A single tryptophan lies among the arginine-rich loops that form the binding site on this target, a bacterial DUF4326 domain-containing protein. Its partner here is a helical minibinder of 90 residues. All structures and binding outcomes described below are computational estimates, and none has been measured.

Target sequence: MPERVQLSRRRGYRKPEGAVVVARPSRWGNPFTVEEFGRHEAVRRYEQMIRWKLGDDPTLLDPLRGKDLACWCPFDGEPCHADVLLKLASEGETDD

Starting binder sequence: SEEEEEEAEENKELYEMMKELLEAMDVDDDPKLAKLQKRVLAKLEKLFEKRKKNFAEAVDKALEVLEKQSQDREKVLSEIEAIFDEALAQ

Backbone model:
Amino acid sequence: MPERVQLSRRRGYRKPEGAVVVARPSRWGNPFTVEEFGRHEAVRRYEQMIRWKLGDDPTLLDPLRGKDLACWCPFDGEPCHADVLLKLASEGETDD
Amino acid sequence: SEEEEEEAEENKELYEMMKELLEAMDVDDDPKLAKLQKRVLAKLEKLFEKRKKNFAEAVDKALEVLEKQSQDREKVLSEIEAIFDEALAQ
């Protein structure tokens, strides 16, 4: 199952091969900042935005399907936009 | 030596990670940003190929810029370019 992985500046760090970077300023970055909205509201707004875009383009998340997603967010129990992308990419999976 | 081989492998992995992070930036909507991205990528490659002593330090500084997750693509690329230009000048 695809998972979120954390990017790190730590010496010796290796990003897992095939993981897609979803941090700002990539195309998948969350434009709603924690500074302006707080962690939970920023992620909630991100999900609304992606669902709206999916309504317009159902293939939007195809590049992410089956891929681990890399971002800087720590594993601290708080929401992350990468988790939204993982969820929504899996909801759209239709393998025949 | 084993220490030298480990450093070279770490620098190769730093290069590949930095390249991937820069390439992940969406620049399709702005030809000026696309040119800047290419120029920064070329300078990263030059730092790596020249085996600059300060390569790892330069990449770490550039990663710090990316870790801030600024939405301002031009600012991010310009700051990283300045880091690489300084490193190439040394």

Initially, the binder's first helix lies along the target's L7, Y13, R14, K15 and V21, and the loop after it meets the target's P25 and R27. The third helix and the loop that follows face the target's R9, R24 and W72. Each trial changes the working design, meaning the best binder so far, and is compared with it.

## Trial 1: Q69K

The binder's Q69, in the loop after the third helix, rests against the target's R24 and W72 and makes a backbone hydrogen bond to R24. Changing it to lysine is predicted to impair binding, and the variant has no reliable pose. A positive charge beside the target's R24 is probably repelled. The starting design stays.

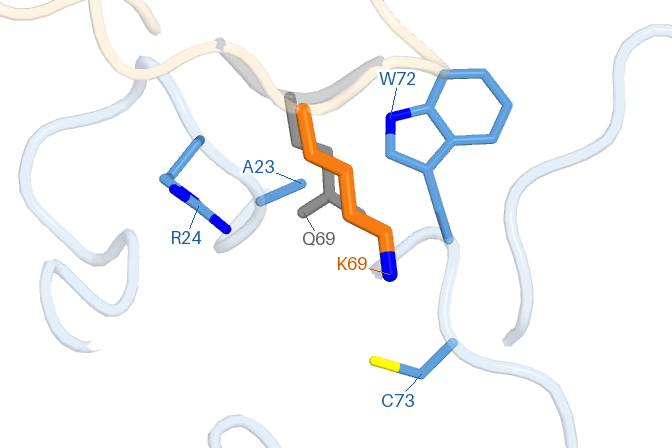
Q69K near the target's A23, R24, W72 and C73, with the old side chain in gray, the new one in orange and target residues in blue. Throughout, dashed lines are the polar contacts of just the one model drawn; the text goes by what most predictions agree on, which may be fewer bonds.

## Trial 2: E67K

On the third helix, the binder's E67 touches the target's R9 and W72, forming a salt bridge with R9. Lysine here is predicted to diminish binding sharply and is discarded. No convincing complex emerges, plausibly because the change turns attraction to R9 into repulsion.

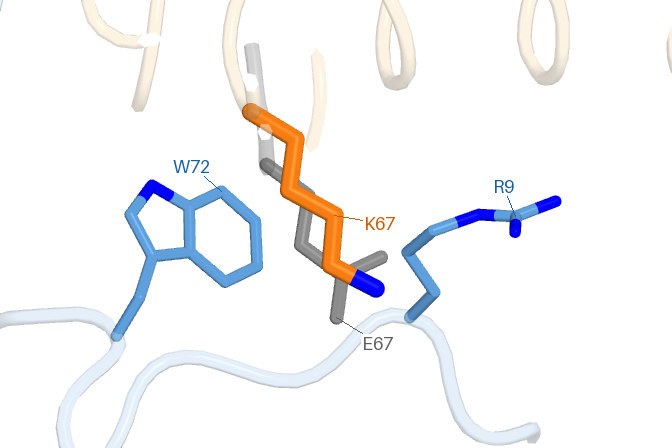
E67K beside the target's R9 and W72.

## Trial 3: E13F and L14D

Both changes fall on the first helix, where E13 forms a salt bridge with the target's R14 and L14 has no stable partner. Together they are predicted to improve binding, and both enter the working design.

F13 lies against the target's G12 and R14, while D14 forms a salt bridge with its R11 and a hydrogen bond to the G12 backbone. The binder's E10 and N11 also gain hydrogen bonds to R11, and M17 reaches the target's L7, although E64 loses its salt bridge with R9. A closer hold on the R11–G12 loop likely explains the gain, which cannot be assigned to either change alone.

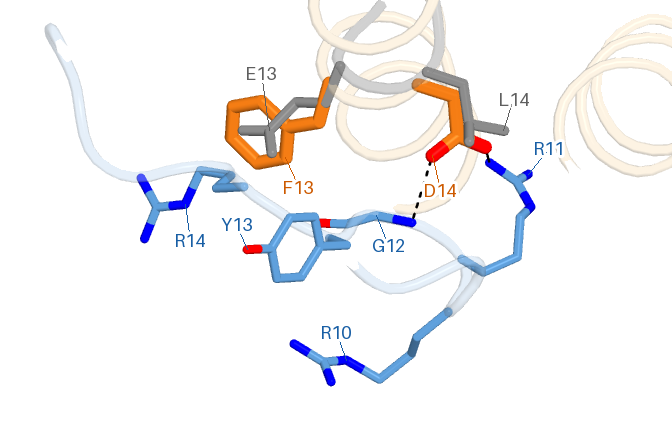
E13F and L14D along the target's R10 to R14.

## Trial 4: E67A

Alanine now replaces the glutamate that contacts the target's R9 and W72. Predicted binding is essentially unchanged, and E67 stays. A67 still touches W72 but gives up R9, and the binder's E10 loses its backbone hydrogen bond to the target's R11. The salt bridge at position 67 therefore seems dispensable.

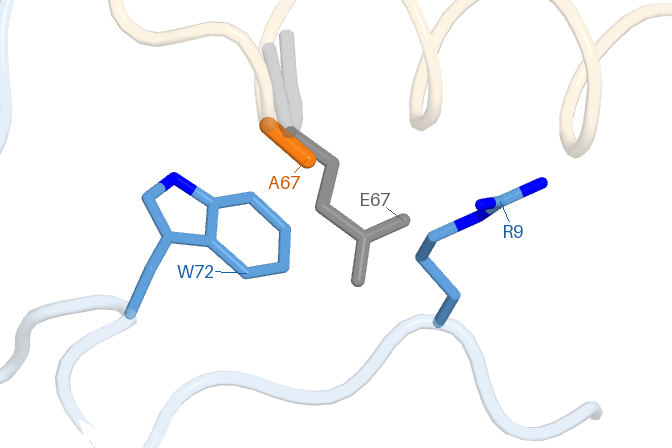
E67A with the target's R9 and W72.

## Trial 5: E10L and A24Y

On the first helix, E10 pairs with the target's R11 and touches G12, while A24 sits against the target's V21. The two changes are predicted to impair binding severely and are dropped. No dependable pose is found. Leucine cannot form a salt bridge and tyrosine may be too large for alanine's place, so either could be responsible.

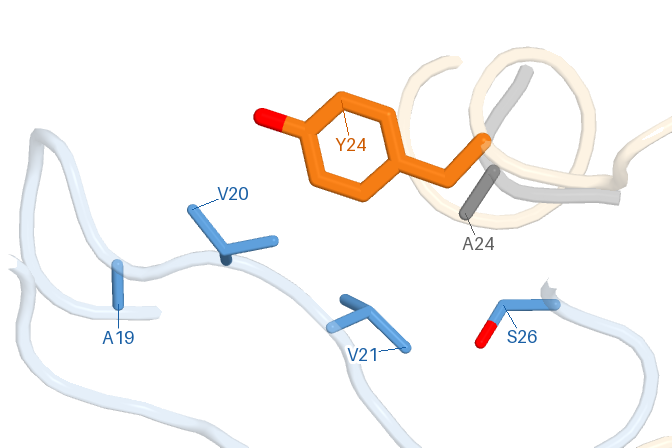
A24Y near the target's A19, V20, V21 and S26.

## Trial 6: E64A and E67D

These third-helix glutamates both touch the target's R9, and E67 also meets W72. Shortening them is predicted to diminish binding greatly, so the working design stands. The model cannot place this variant with confidence, which leaves the cause unresolved.

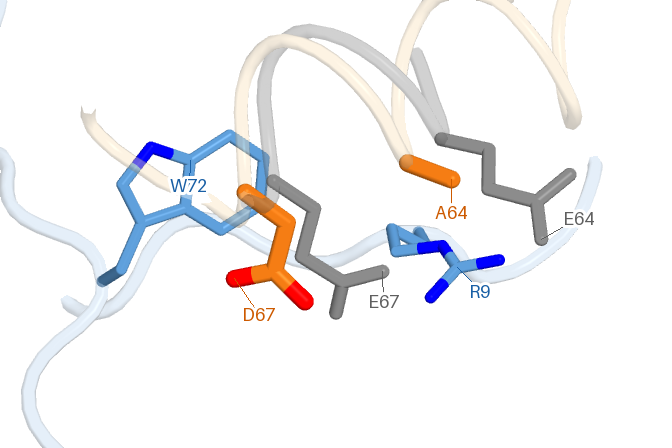
E67D and E64A near the target's R9 and W72.

## Trial 7: D26F and E67S

D26, in the loop after the first helix, leans on the target's R27, and E67 spans the target's R9 and W72. With both replaced, predicted binding holds steady, and neither change is adopted. F26 retains R27 and gains a backbone-to-backbone hydrogen bond with the target's P25, while E10 loses its backbone bond to R11. Like alanine, S67 keeps only W72, again suggesting that a small neutral residue suffices.

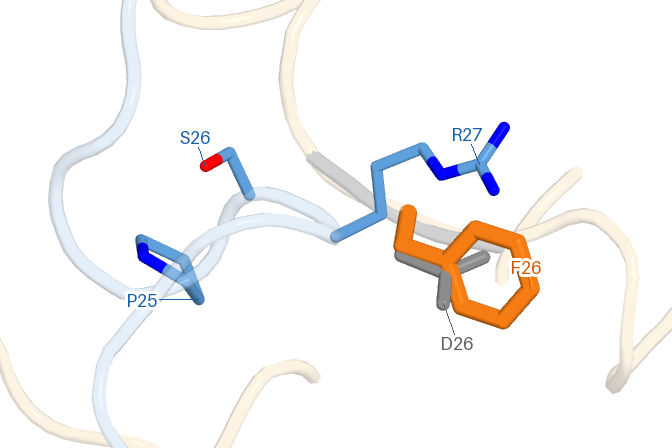
D26F beside the target's P25, S26 and R27.

## Trial 8: M25I

The binder's loop residue M25 rests on the target's P25. Isoleucine in its place is predicted to boost binding and joins the working design. I25 keeps the same partner, while the binder's D26 gains a backbone hydrogen bond with P25 and E10 settles against the target's R11. The branched, less flexible side chain may steady the loop against the proline ring.

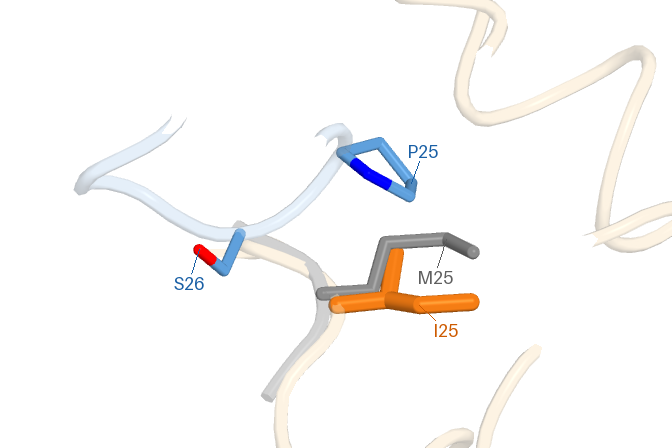
M25I next to the target's P25 and S26.

## Trial 9: L21Y, E67D, Q69D and S70E

The binder's L21 contacts the target's L7 and V21, E67 meets R9 and W72, Q69 meets R24 and W72, and S70 grazes R24 and P25. The combination is predicted to impair binding heavily and is rejected. Without a trustworthy pose no single cause can be identified, but extra negative charge is apparently no guarantee of success on this basic surface.

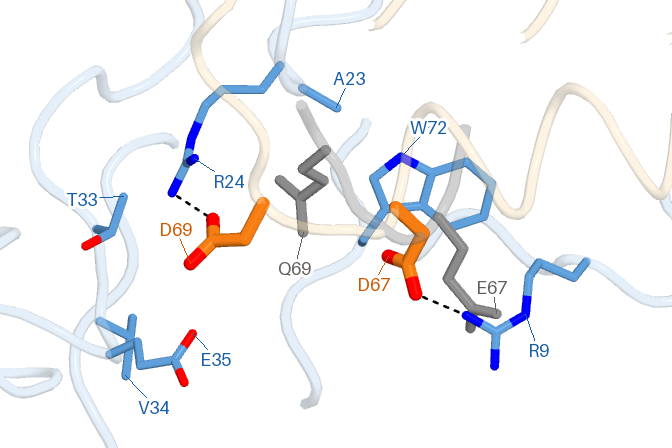
Q69D and E67D among the target's R9, A23, R24, T33, V34, E35 and W72.

## Trial 10: M17W

M17, on the first helix, lies against the target's L7 and Y13. Tryptophan here is predicted to diminish binding markedly, so methionine stays. W17 keeps both partners and adds the target's K15, but the binder's E10 and F13 no longer pack against G12, nor E10 against R11. The bulky ring probably pushes the helix off that loop.

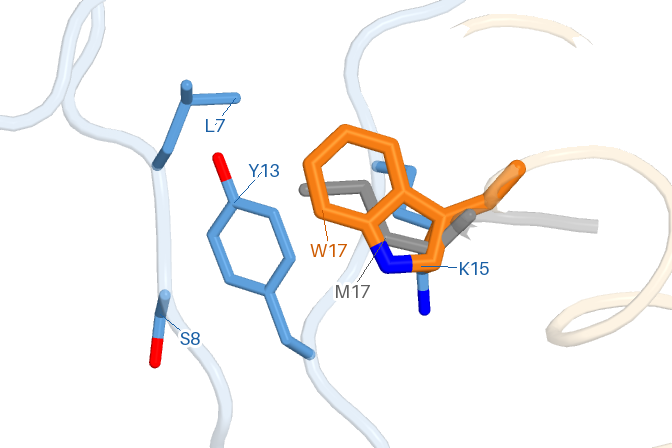
M17W among the target's L7, S8, Y13 and K15.

## Trial 11: D26S, L63E, L66A and S70D

The binder's D26 contacts the target's P25 to R27, and L63 lies against R9. L66 and S70 brush the target's R24 and P25, with L66 also near W72. This set is predicted to impair binding greatly and is not kept. The pose is uncertain, though removing both leucines could weaken the third helix's packing.

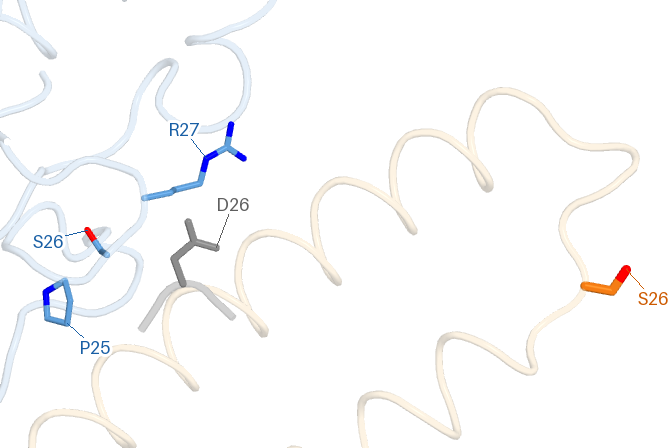
D26S near the target's P25, S26 and R27, with the variant laid onto the earlier design's pose.

## Trial 12: F13L, D14Y, I25F and D26N

The binder's F13 and D14 engage the target's R11, G12 and R14, while I25 and D26 cover P25 to R27. Changing them together is predicted to diminish binding substantially, and the working design is retained.

L13, F25 and N26 keep most of the old contacts. Y14 touches the target's R9 and R11 and bonds to the R9 backbone, but lacks aspartate's salt bridge and G12 hydrogen bond. The binder's E10, N11 and A56 also lose contacts with R11, although E64 regains its R9 salt bridge. A looser grip on R11 is a likely contributor.

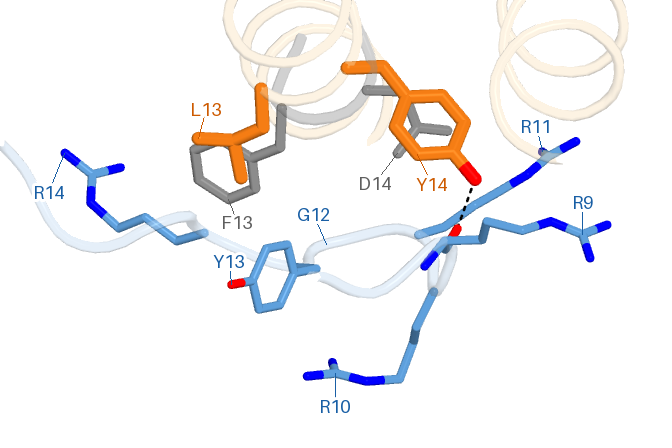
D14Y and F13L along the target's R9 to R14.

## Trial 13: D14W

Here only D14 changes, the binder residue that bonds to the target's R11 and G12. Tryptophan is predicted to impair binding severely and is set aside. W14 lies against the target's R9 and Y13 instead. The binder's N11 loses its bond to R11, and E10 and F13 stop packing on G12, despite new contacts from E10 to the G12 backbone and from F13 to Y13. A short acid seems to organize this loop in a way a large ring cannot.

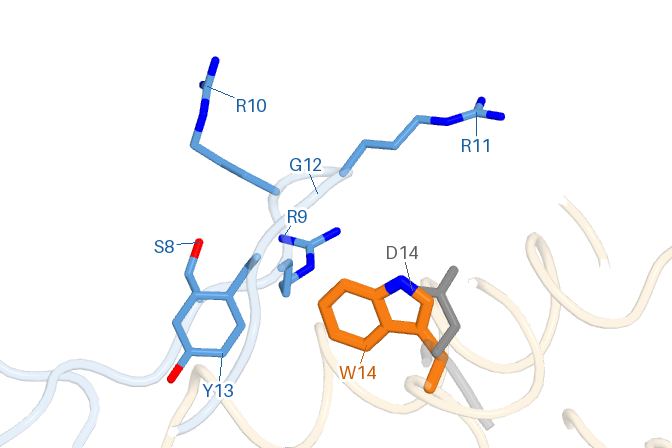
D14W beside the target's S8 to Y13.

## Trial 14: D14Y, E20Q, E67N and Q71Y

The binder's D14, E20 and E67 form salt bridges with the target's R11, K15 and R9, respectively, and Q71 touches R24. Replacing them is predicted to diminish binding steeply, and nothing is carried forward. No credible pose results. The loss of D14 may be enough to explain this, although the other changes could contribute.

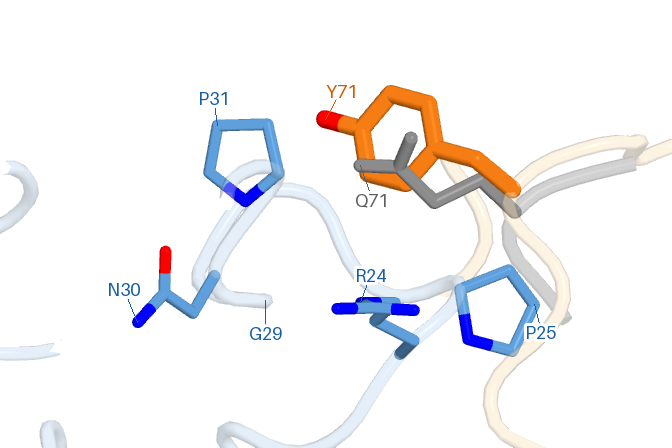
Q71Y near the target's R24, P25, G29, N30 and P31.

## Trial 15: E20D and Q71T

E20, on the first helix, pairs with the target's K15, and the loop residue Q71 touches R24. The shorter residues leave predicted binding about level and are not adopted. Both keep their partners, which probably explains the tolerance, though the binder's D26 loses its backbone bond with the target's P25.

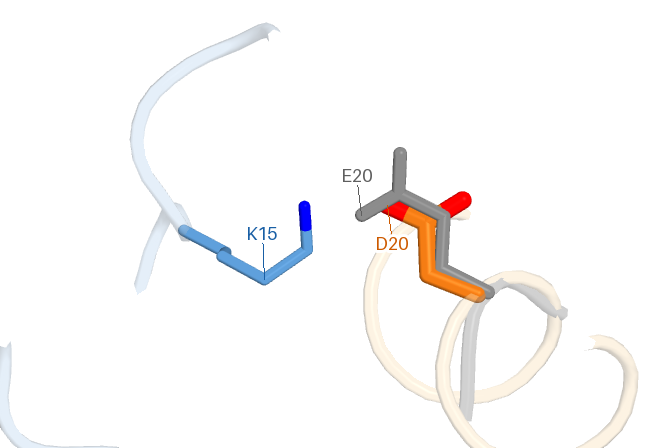
E20D facing the target's K15.

## Trial 16: E67D

E67, which touches the target's R9 and W72, is shortened without altering its charge. This is predicted to impair binding, so glutamate remains. D67 preserves the R9 salt bridge but loses W72. Alanine and serine did the reverse without evident cost, suggesting that contact with the tryptophan matters more.

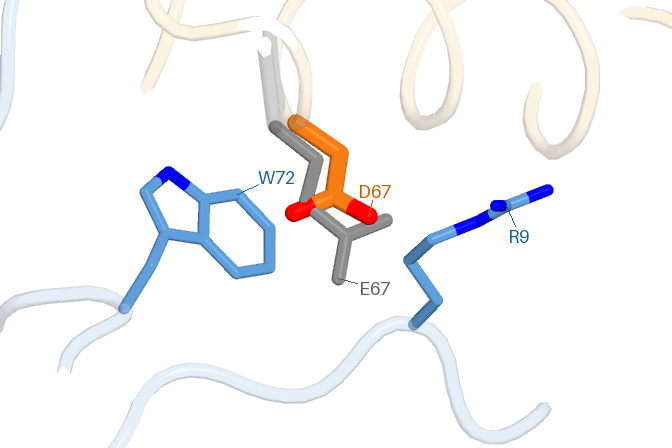
E67D between the target's R9 and W72.

## Trial 17: N11Q and L21I

On the first helix, N11 hydrogen-bonds to the target's R11, and L21 rests on L7 and V21. These conservative changes are predicted to diminish binding greatly and are discarded. Q11 has no stable partner, and I21 only skims L7 and V21. The binder's E10 and F13 also lose packing on the R11–G12 loop, though M17 gains the target's K15 and E64 a salt bridge with R9. Exact side-chain shape appears to matter at one or both positions.

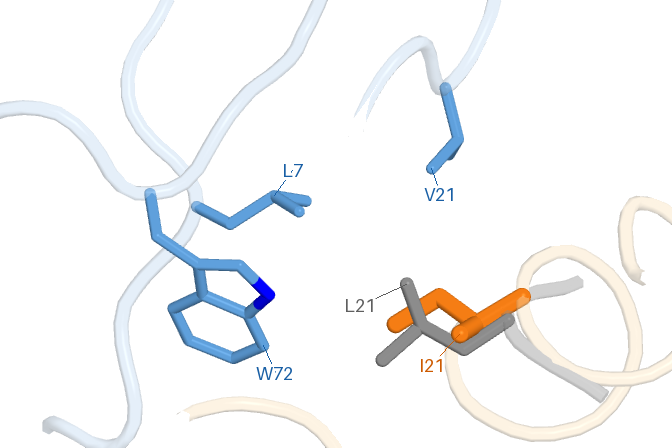
L21I near the target's L7, V21 and W72.

## Trial 18: M17L, E20D, E64A and E67A

The binder's M17 touches the target's L7 and Y13, and E20 pairs with K15. E64 and E67 both meet the target's R9, with E67 also on W72. Together the changes are predicted to improve binding, and all enter the working design.

L17 touches only Y13, D20 keeps the salt bridge, A64 scarcely reaches R9, and A67 retains W72. These sparser contacts do not explain the gain. Leucine and alanine may stabilize the helices, but no single change can be credited.

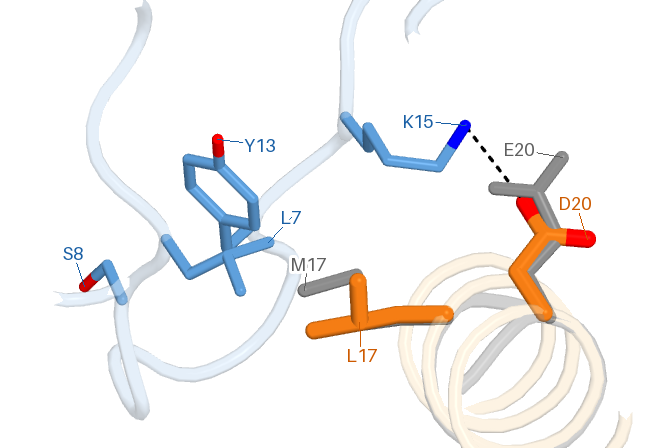
M17L and E20D among the target's L7, S8, Y13 and K15.

## Trial 19: D20E, E49K, K52P and Q71T

The binder's D20 pairs with the target's K15 and Q71 touches R24, while E49 on the second helix and K52 in the next loop have no stable target contact. This group is predicted to diminish binding and is not kept. E20 preserves the salt bridge, T71 only grazes the target's R24, P31 and T33, and E10 gains a backbone bond to R11. The contacts offer no clear cause, and K49 or P52, still unengaged, might act through the binder's fold.

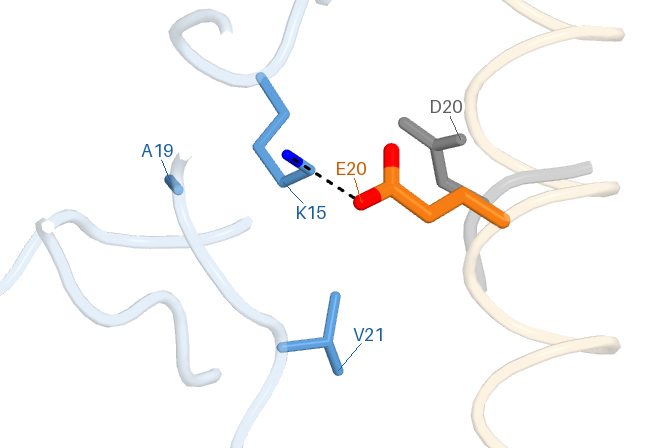
D20E near the target's K15, A19 and V21.

## What the target asks of a binder

The best design comes from trial 18 and carries E13F, L14D, M17L, E20D, M25I, E64A and E67A. Its interface is modelled with confidence, and it is predicted to bind far better than the starting design.

Final binder sequence: SEEEEEEAEENKFDYELMKDLLEAIDVDDDPKLAKLQKRVLAKLEKLFEKRKKNFAEAVDKALAVLAKQSQDREKVLSEIEAIFDEALAQ

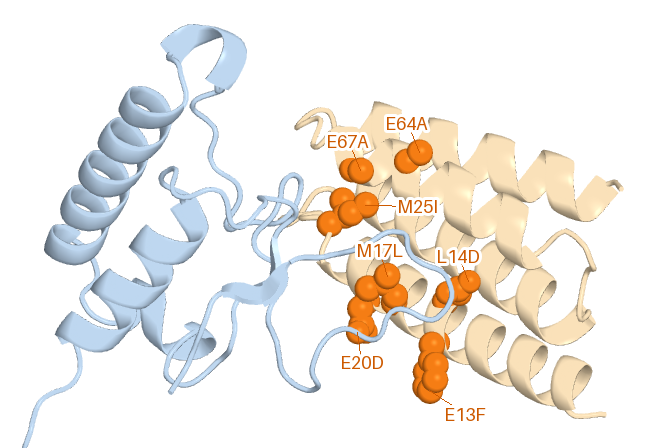
The whole final complex, with the target in pale blue, the binder in pale orange and side chains that differ from the start as orange spheres.

The predictions favor a first helix fitted closely to the target's R11–G12 loop. The binder's E10, N11 and especially D14 supply polar partners for R11, with F13 lying over G12 and R14. Farther along, they favor moderate-sized nonpolar residues: L17 on the target's Y13, L21 on L7 and V21, and I25 on P25, with a small A24 beside V21. Either acid at position 20 can pair with the target's K15.

On the third helix, the binder's D60 and L63 hold the target's R9. Position 67 needs no charge, and the predictions favor a residue that keeps contact with the target's W72, as alanine does. Q69 supplies a neutral polar contact across the target's R24 and W72.

The predictions disfavor lysine at binder positions 67 and 69, aspartate at 67, and tryptophan at 14 or 17. Aromatic residues at 21 or 24 are also suspect, although they appear only alongside other changes. Overall, the modelled site rewards well-placed acids and a close fit more than added charge or bulk.